# Changing a helical minibinder against a Streptomyces acyl carrier protein

The target is an acyl carrier protein from Streptomyces: MTNHPHGQSPVAEGDVVAHLGRLLAEMLELEPELIDPDLPLSAYGIDSMTSTRLTEVLERRYEVSLRPGLLFDRPSIAEVAQEVMALLAPAPGTAAG

The starting binder has 72 residues: SSAVEDQIRRLRRQHREGFQAILRLHQRALAGASSGSERARLRAFFSEQLEELGEYLRRMIEKVLEEAERRR

In silico complex, binder last:
């Protein structure tokens, strides 16, 4: 059987950040190392079609349902990653804290 | 048309090159910053510059499409 003695999540926030950065760079044809995860996504000039595509990729990859209009709130990559992590986390409980 | 598509492709390439140049300046500015408030100010400044460049691209593409429609 698989052994997880210390309960670490299989998805780390940094992995989501890196994945989002690569997706954004690919969609915009930018060098990935130029992506700053703390700039708002709106700074990259993403339009509504790109926003929808990004949302769909994230929802499919992580099997989550992102709230409607998440990208309208002008989040950074880091903030979107935090939202994905919150949706992947188990219900609030003693194990988290 | 193919000619309109080529014009738009060239505009997107020029925009992408300018966008990356601004992002490189942003990285250099952040590397020199010594406080979180300075980094926040730099991010706000560069966000605005990137947004303005994106708006410029949108206007130029709109002009190309309007011109093509008039010629029909």
């Amino acid at each position: 059987m698989t052994n997880h003695p210390h309960g670490q999540s299989p998805v780390a926030e940094g992995d989501v950040v890196a994945h989002l950065g690569r997706l954004l760079a690919e969609m915009l044809e930018l060098e990935p190392e130029l992506i700053d995860p703390d700039l708002p996504l709106s700074a990259y000039g993403i339009d509504s079609m790109t926003s929808t595509r990004l949302t769909e990729v994230l929802e499919r990859r992580y099997e989550v349902s992102l709230r409607p209009g998440l990208l309208f709130d002008r989040p950074s990559i880091a903030e979107v990653a935090q939202e994905v992590m919150a949706l992947l986390a188990p219900a609030p409980g003693t194990a988290a804290g | 048309s193919s000619a309109v598509e080529d014009q738009i492709r060239r505009l997107r390439r020029q925009h992408r090159e300018g966008f990356q140049a601004i992002l490189r300046l942003h990285q250099r500015a952040l590397a020199g910053a010594s406080s979180g408030s300075e980094r926040a100010r730099l991010r706000a400044f560069f966000s605005e510059q990137l947004e303005e460049l994106g708006e410029y691209l949108r206007r130029m593409i709109e002009k190309v499409l309007e011109e093509a429609e008039r010629r029909r």

The site on the target combines hydrophobic side chains (Leu30, Leu34, Leu39, Ala43, Tyr44) with acidic ones (Glu29, Glu31, Asp36, Asp38), spread over helices and loops. The binder's first helix lies across target Leu30, Leu34 and Tyr44, while its second passes target Asp38, Leu39 and Ala43.

All structures are modeled, and every verdict on binding is a prediction drawn from the modeled interface, not a measurement. Each mutant is compared with the parent, the best design up to that point.

## R43A and R58F

With R43A and R58F, both in helix 2, the mutant is predicted to bind more weakly. Binder Arg43 forms salt bridges with target Asp36 and Asp38 and leans on Leu39, whereas alanine reaches only Asp38. Binder position 58 makes no lasting contact either way, so the shortened side chain is the likelier cause, though it is not isolated.

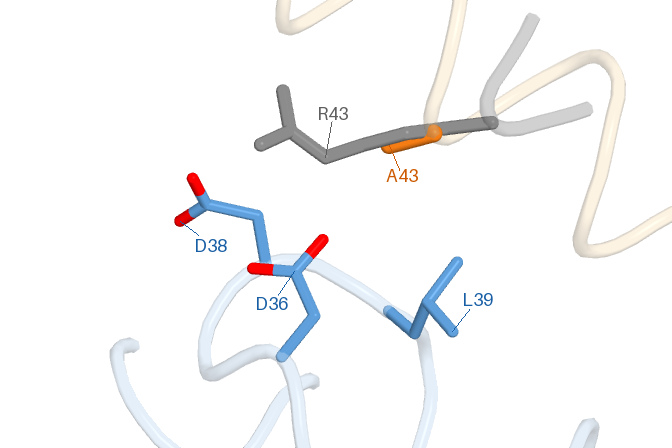
R43A beside target Asp36, Asp38 and Leu39, with the old side chain gray, the new one orange and target residues blue. Each close-up shows one of several predicted models, with close polar atoms joined by dashes; the text counts only contacts that most of the models share.

## Q20R and S47T

Together, Q20R and S47T are predicted to be helpful, and this mutant becomes the parent. In helix 1, binder Arg20 keeps glutamine's contacts with target Leu30 and Leu34 and trades a backbone hydrogen bond to Glu31 for a salt bridge. In helix 2, binder Thr47 settles against target Pro40 and Ala43, which serine only grazes. Either the charge pairing or the added methyl could be responsible.

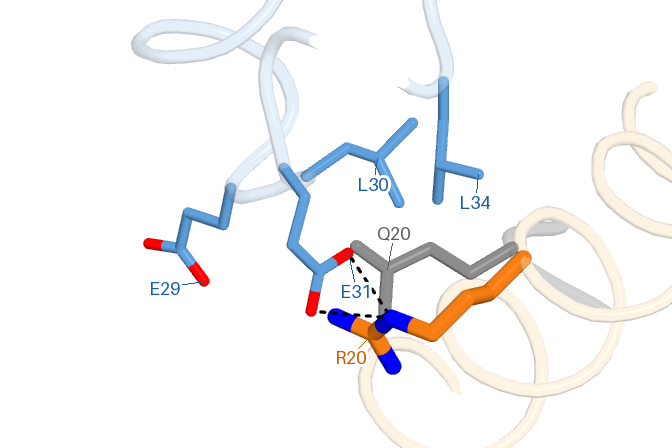
Q20R among target Glu29, Leu30, Glu31 and Leu34.

## R43K and L50I

Predicted binding is much weaker with R43K and L50I. In the parent, Arg43 pairs with target Asp36 and Asp38, and Leu50 rests on target Ala43. Both changes look conservative, yet the mutant cannot be placed reliably on the target, leaving no new contacts to interpret.

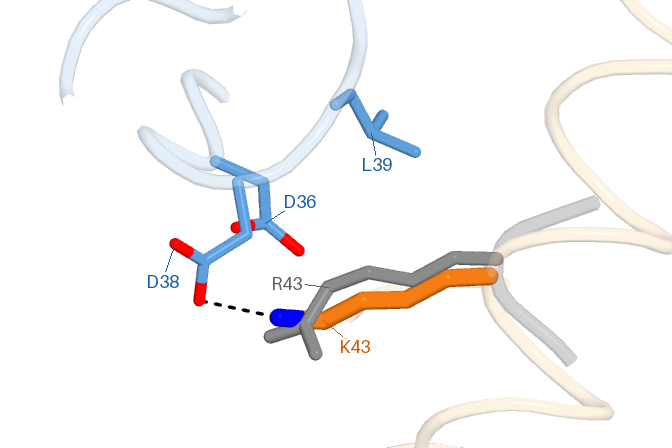
R43K near target Asp36, Asp38 and Leu39.

## Q14R

Q14R is predicted to be harmless but brings no gain, so the parent stays. Neither side chain at this helix 1 position holds a contact with the target.

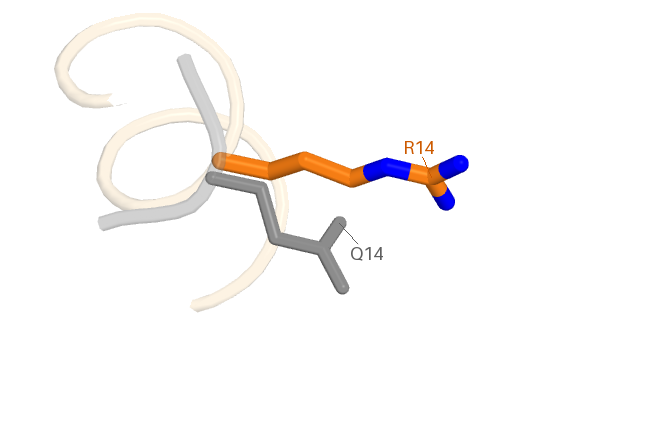
Q14R, with no target residue close enough to draw.

## F19L

The F19L mutant is predicted to bind more tightly and is carried forward. Binder Phe19, in helix 1, contacts target Tyr44, while leucine engages Leu30 as well. The smaller, branched side chain probably fits this hydrophobic patch better than a flat ring.

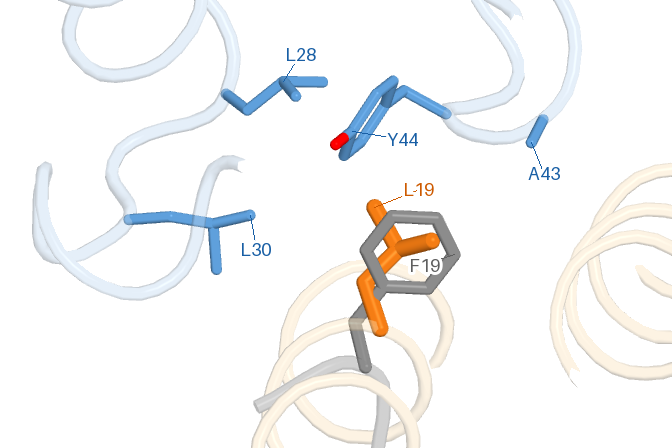
F19L facing target Leu28, Leu30, Ala43 and Tyr44.

## L19D

L19D is predicted to be very harmful. Aspartate gives up leucine's contact with target Leu30 and only brushes Tyr44. A carboxylate here probably sheds water at a cost that its hydrophobic neighbors cannot repay.

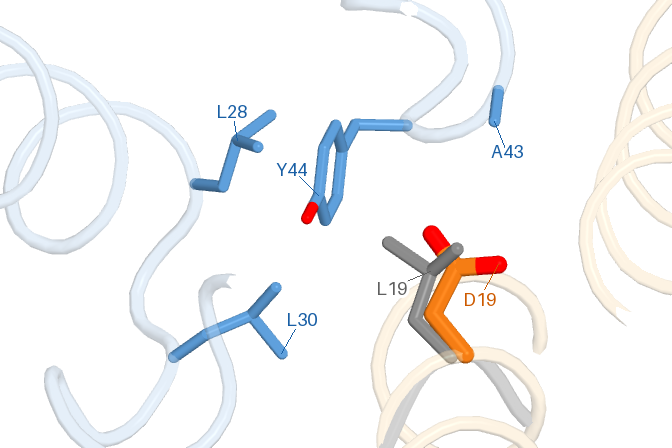
L19D facing target Leu28, Leu30, Ala43 and Tyr44.

## L50K

With L50K alone, predicted binding is far weaker. Binder Leu50 covers target Ala43, but the lysine mutant has no dependable modeled position. A charged group is plausibly a poor partner for that alanine's methyl.

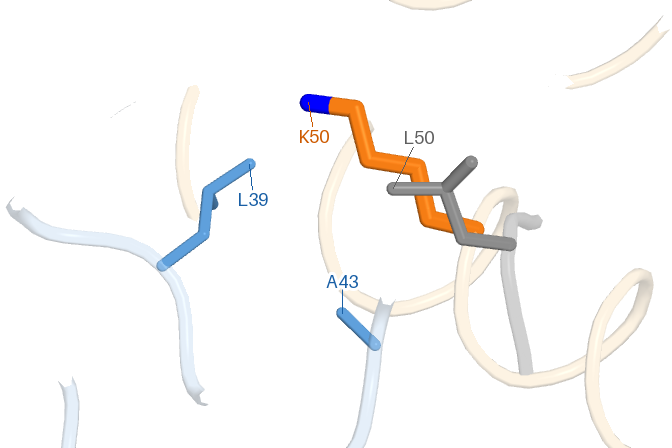
L50K near target Leu39 and Ala43.

## H15W and R58H

H15W with R58H leaves predicted binding about the same, and neither is kept. Binder His15, in helix 1, touches target Gly45, and tryptophan extends to Leu28 too. Binder position 58 stays unengaged. The extra contact brings no evident benefit.

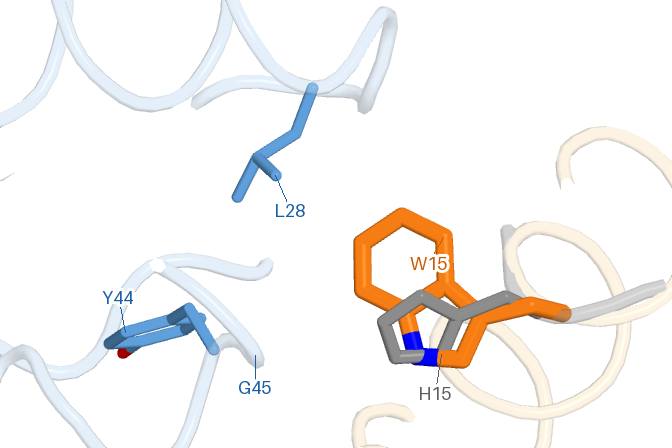
H15W beside target Leu28, Tyr44 and Gly45.

## L50N

The L50N mutant is predicted to bind much more weakly. Asparagine still touches target Ala43 and adds a hydrogen bond to its backbone, while other helix 2 contacts appear. The contacts alone do not explain the loss; I suspect that a partly buried amide cannot replace leucine's nonpolar surface.

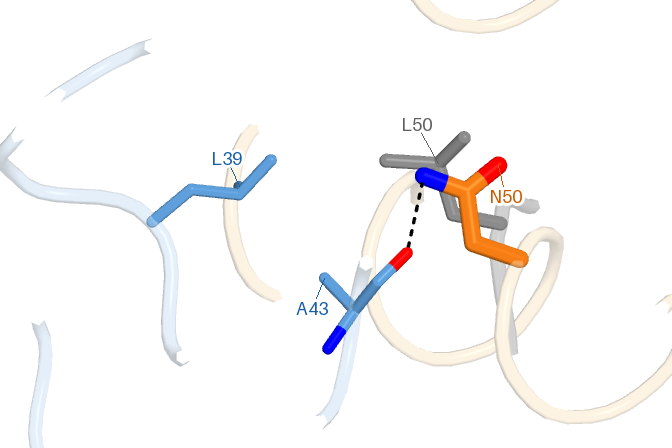
L50N near target Leu39 and Ala43.

## H26Y and R58H

Predicted binding is stronger with H26Y and R58H, and both enter the parent. Binder Tyr26, in helix 1, preserves histidine's hydrogen bond to target Asp36 and its contact with Leu39, and also lies against Asp36. Binder His58 now hydrogen-bonds to the backbone of target Gly45. Elsewhere, binder Arg12 gains a salt bridge to target Asp47, while binder Arg43 loses its own bridges. Neither change is tested alone, so the credit stays with the pair.

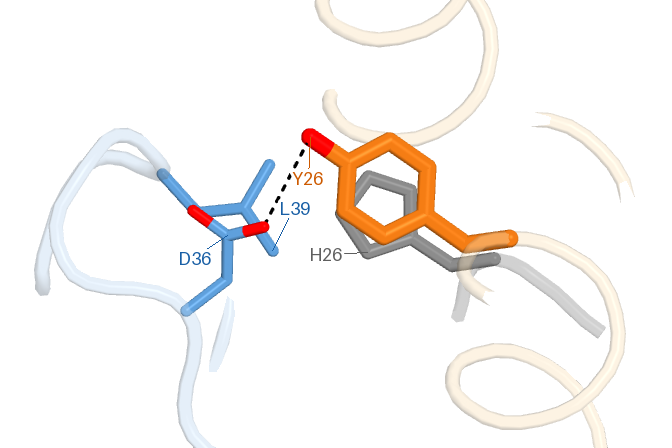
H26Y beside target Asp36 and Leu39.

## L19I and L23K

Combining L19I and L23K is predicted to be very harmful. Binder Ile19 retains leucine's contacts with target Leu30 and Tyr44. One turn along helix 1, binder Leu23 spans target Leu34 and Tyr44, but lysine keeps only Leu34, and binder Arg24 loses its salt bridge to target Glu31. Charge in the hydrophobic patch is the likelier problem, although isoleucine may contribute.

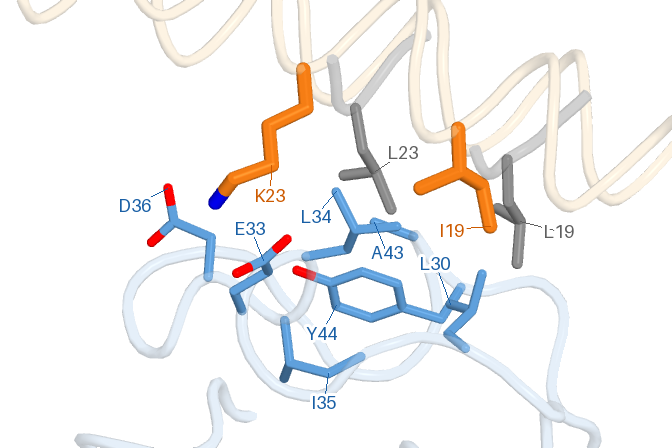
L23K and L19I with target residues including Leu30, Leu34 and Tyr44.

## L19R

L19R weakens predicted binding. Arginine lies along target Leu28 and Tyr44 and hydrogen-bonds to their backbones, but lets go of Leu30. The bridge from binder Arg12 to target Asp47 also disappears. The new polar contacts apparently fail to make up for leucine's fit.

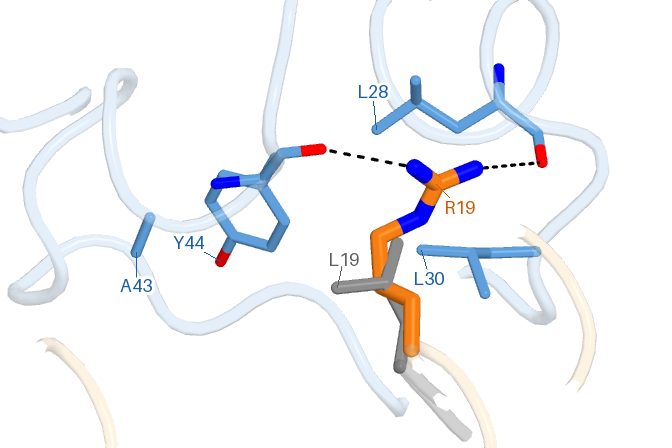
L19R facing target Leu28, Leu30, Ala43 and Tyr44.

## Q27M and L50V

The mutant carrying Q27M and L50V is predicted to bind far more weakly. Binder Met27, in helix 1, still meets target Leu34 but cannot make glutamine's hydrogen bond to the backbone of target Glu33. Binder Val50 still touches target Ala43, with less bulk than leucine. Either deficit could matter.

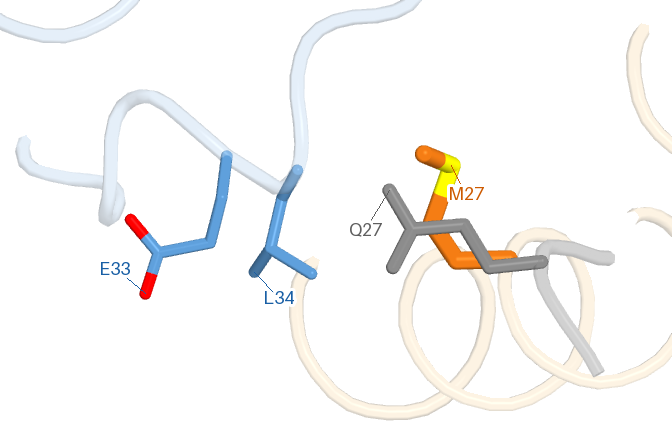
Q27M beside target Glu33 and Leu34.

## L23F and R24L

L23F together with R24L is predicted to be harmful. Binder Phe23 keeps target Leu34 and Tyr44 and adds Leu39. Binder Leu24 forfeits arginine's salt bridge to target Glu31 and merely skims Leu34. The lost charge pair may explain the result, or the ring may fit awkwardly.

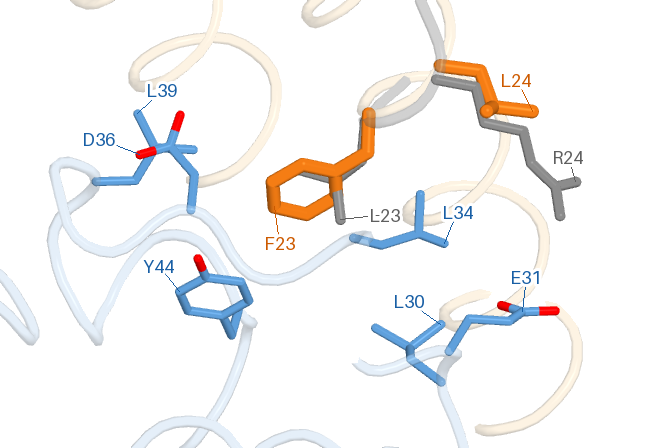
L23F and R24L with target residues including Glu31, Leu34, Leu39 and Tyr44.

## I61V

Predicted binding is essentially unchanged by I61V, which is not adopted. This helix 2 position has no persistent target contact with either side chain. Binder Arg12 loses its bridge to target Asp47, suggesting that this pairing contributes little.

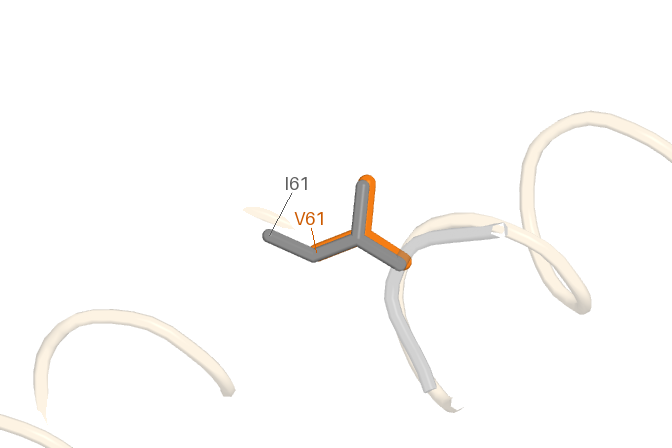
I61V, with no target residue close enough to draw.

## L23Y and G54Q

With L23Y and G54Q, predicted binding falls sharply. Binder Tyr23 keeps target Leu34 but contacts Asp36 in place of Tyr44, and binder Arg24 loses its bridge to target Glu31. In helix 2, binder Gln54 meets target Gly45, which glycine scarcely reaches. Both changes add bulk, and either may disturb how the helices sit.

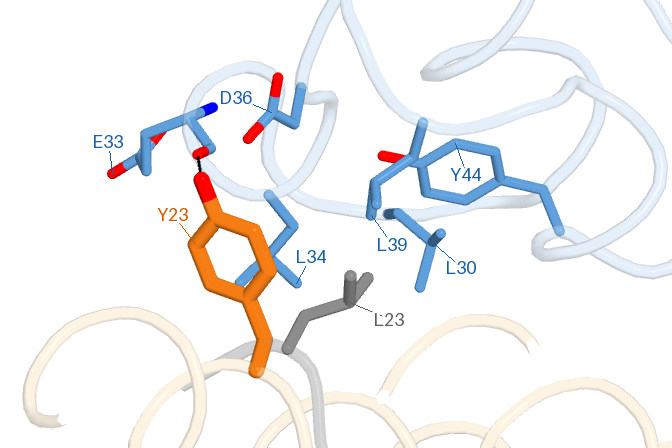
L23Y with target residues including Leu34, Asp36 and Tyr44.

## R20E and H58R

The R20E and H58R mutant is predicted to bind more weakly. Binder Glu20 retains only target Leu34, losing arginine's contact with Leu30 and its salt bridge to Glu31. Binder Arg58 lacks histidine's hydrogen bond to target Gly45. Repulsion from the acidic loop is plausible, but cannot be separated from that lost bond.

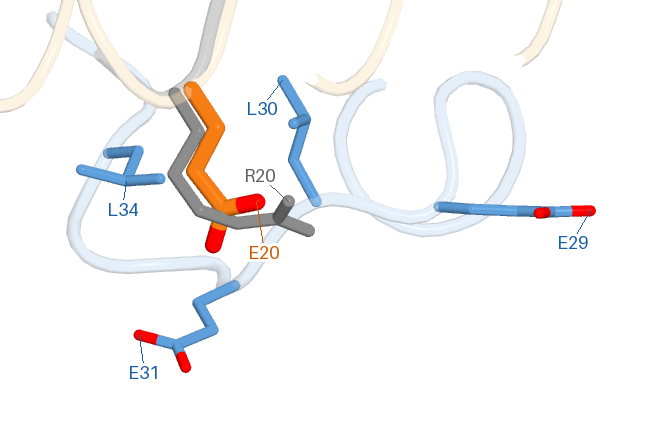
R20E among target Glu29, Leu30, Glu31 and Leu34.

## L23E and L57F

L23E and L57F are jointly predicted to be very harmful. Binder Glu23 still contacts target Leu34 and Tyr44, even hydrogen-bonding to the tyrosine, but binder Leu19 loses touch with that ring. In helix 2, binder Phe57 drops leucine's marginal contact with target Gly45. Burying a carboxylate is the most plausible cost.

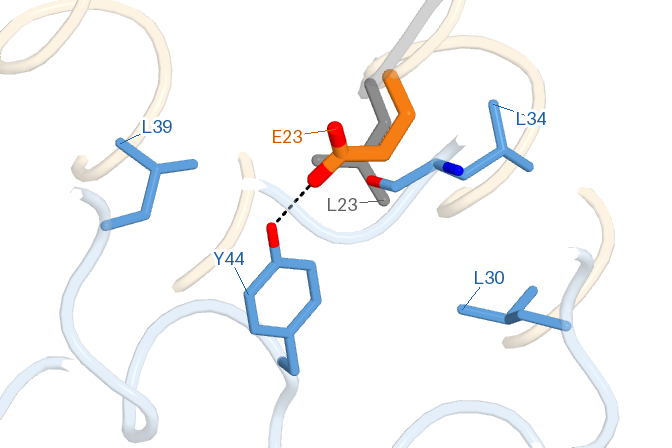
L23E among target Leu30, Leu34, Leu39 and Tyr44.

## The final design: F19L, Q20R, H26Y, S47T and R58H

The best design carries these five changes: SSAVEDQIRRLRRQHREGLRAILRLYQRALAGASSGSERARLRAFFTEQLEELGEYLHRMIEKVLEEAERRR

It is predicted to bind far more tightly than the starting binder, and its interface is modeled with confidence.

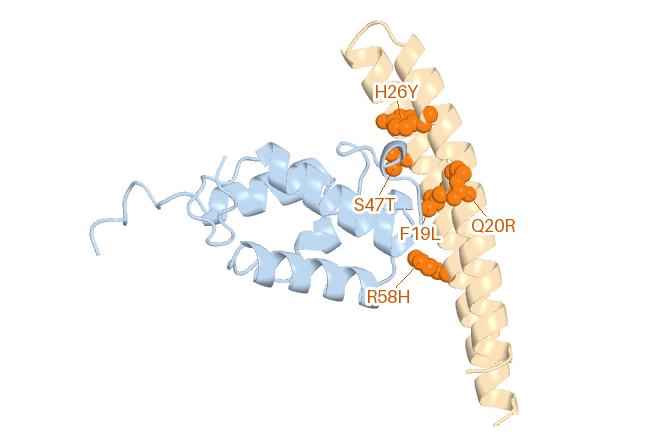
The final complex, with the target pale blue, the binder pale orange and side chains that differ from the start as orange spheres.

## What this target wants from a binder

The predictions favor a hydrophobic center of moderately sized side chains: binder Leu19 against target Leu30 and Tyr44, binder Leu23 against target Leu34 and Tyr44, and binder Leu50 over target Ala43. Single changes support leucine at 19 and 50, whereas the case at 23 rests on paired changes.

Around that center, they favor positive charges and hydrogen-bond donors. Binder Arg20 and Arg24 pair with target Glu31, binder Tyr26 bonds to target Asp36, and binder Gln27 and His58 reach the target backbone at Glu33 and Gly45, respectively. Binder Arg43 lies along target Asp38 and Leu39, and binder Thr47 meets target Pro40. These preferences also come from paired changes, so each is less certain.

The predictions argue against charged side chains at binder positions 19, 23 and 50, an amide at 50, and probably an acid at 20 or added bulk at 23. Changes at binder positions 14, 15 and 61 make little predicted difference. In these models, a new hydrogen bond does not rescue a mutant that gives up a central leucine to make it.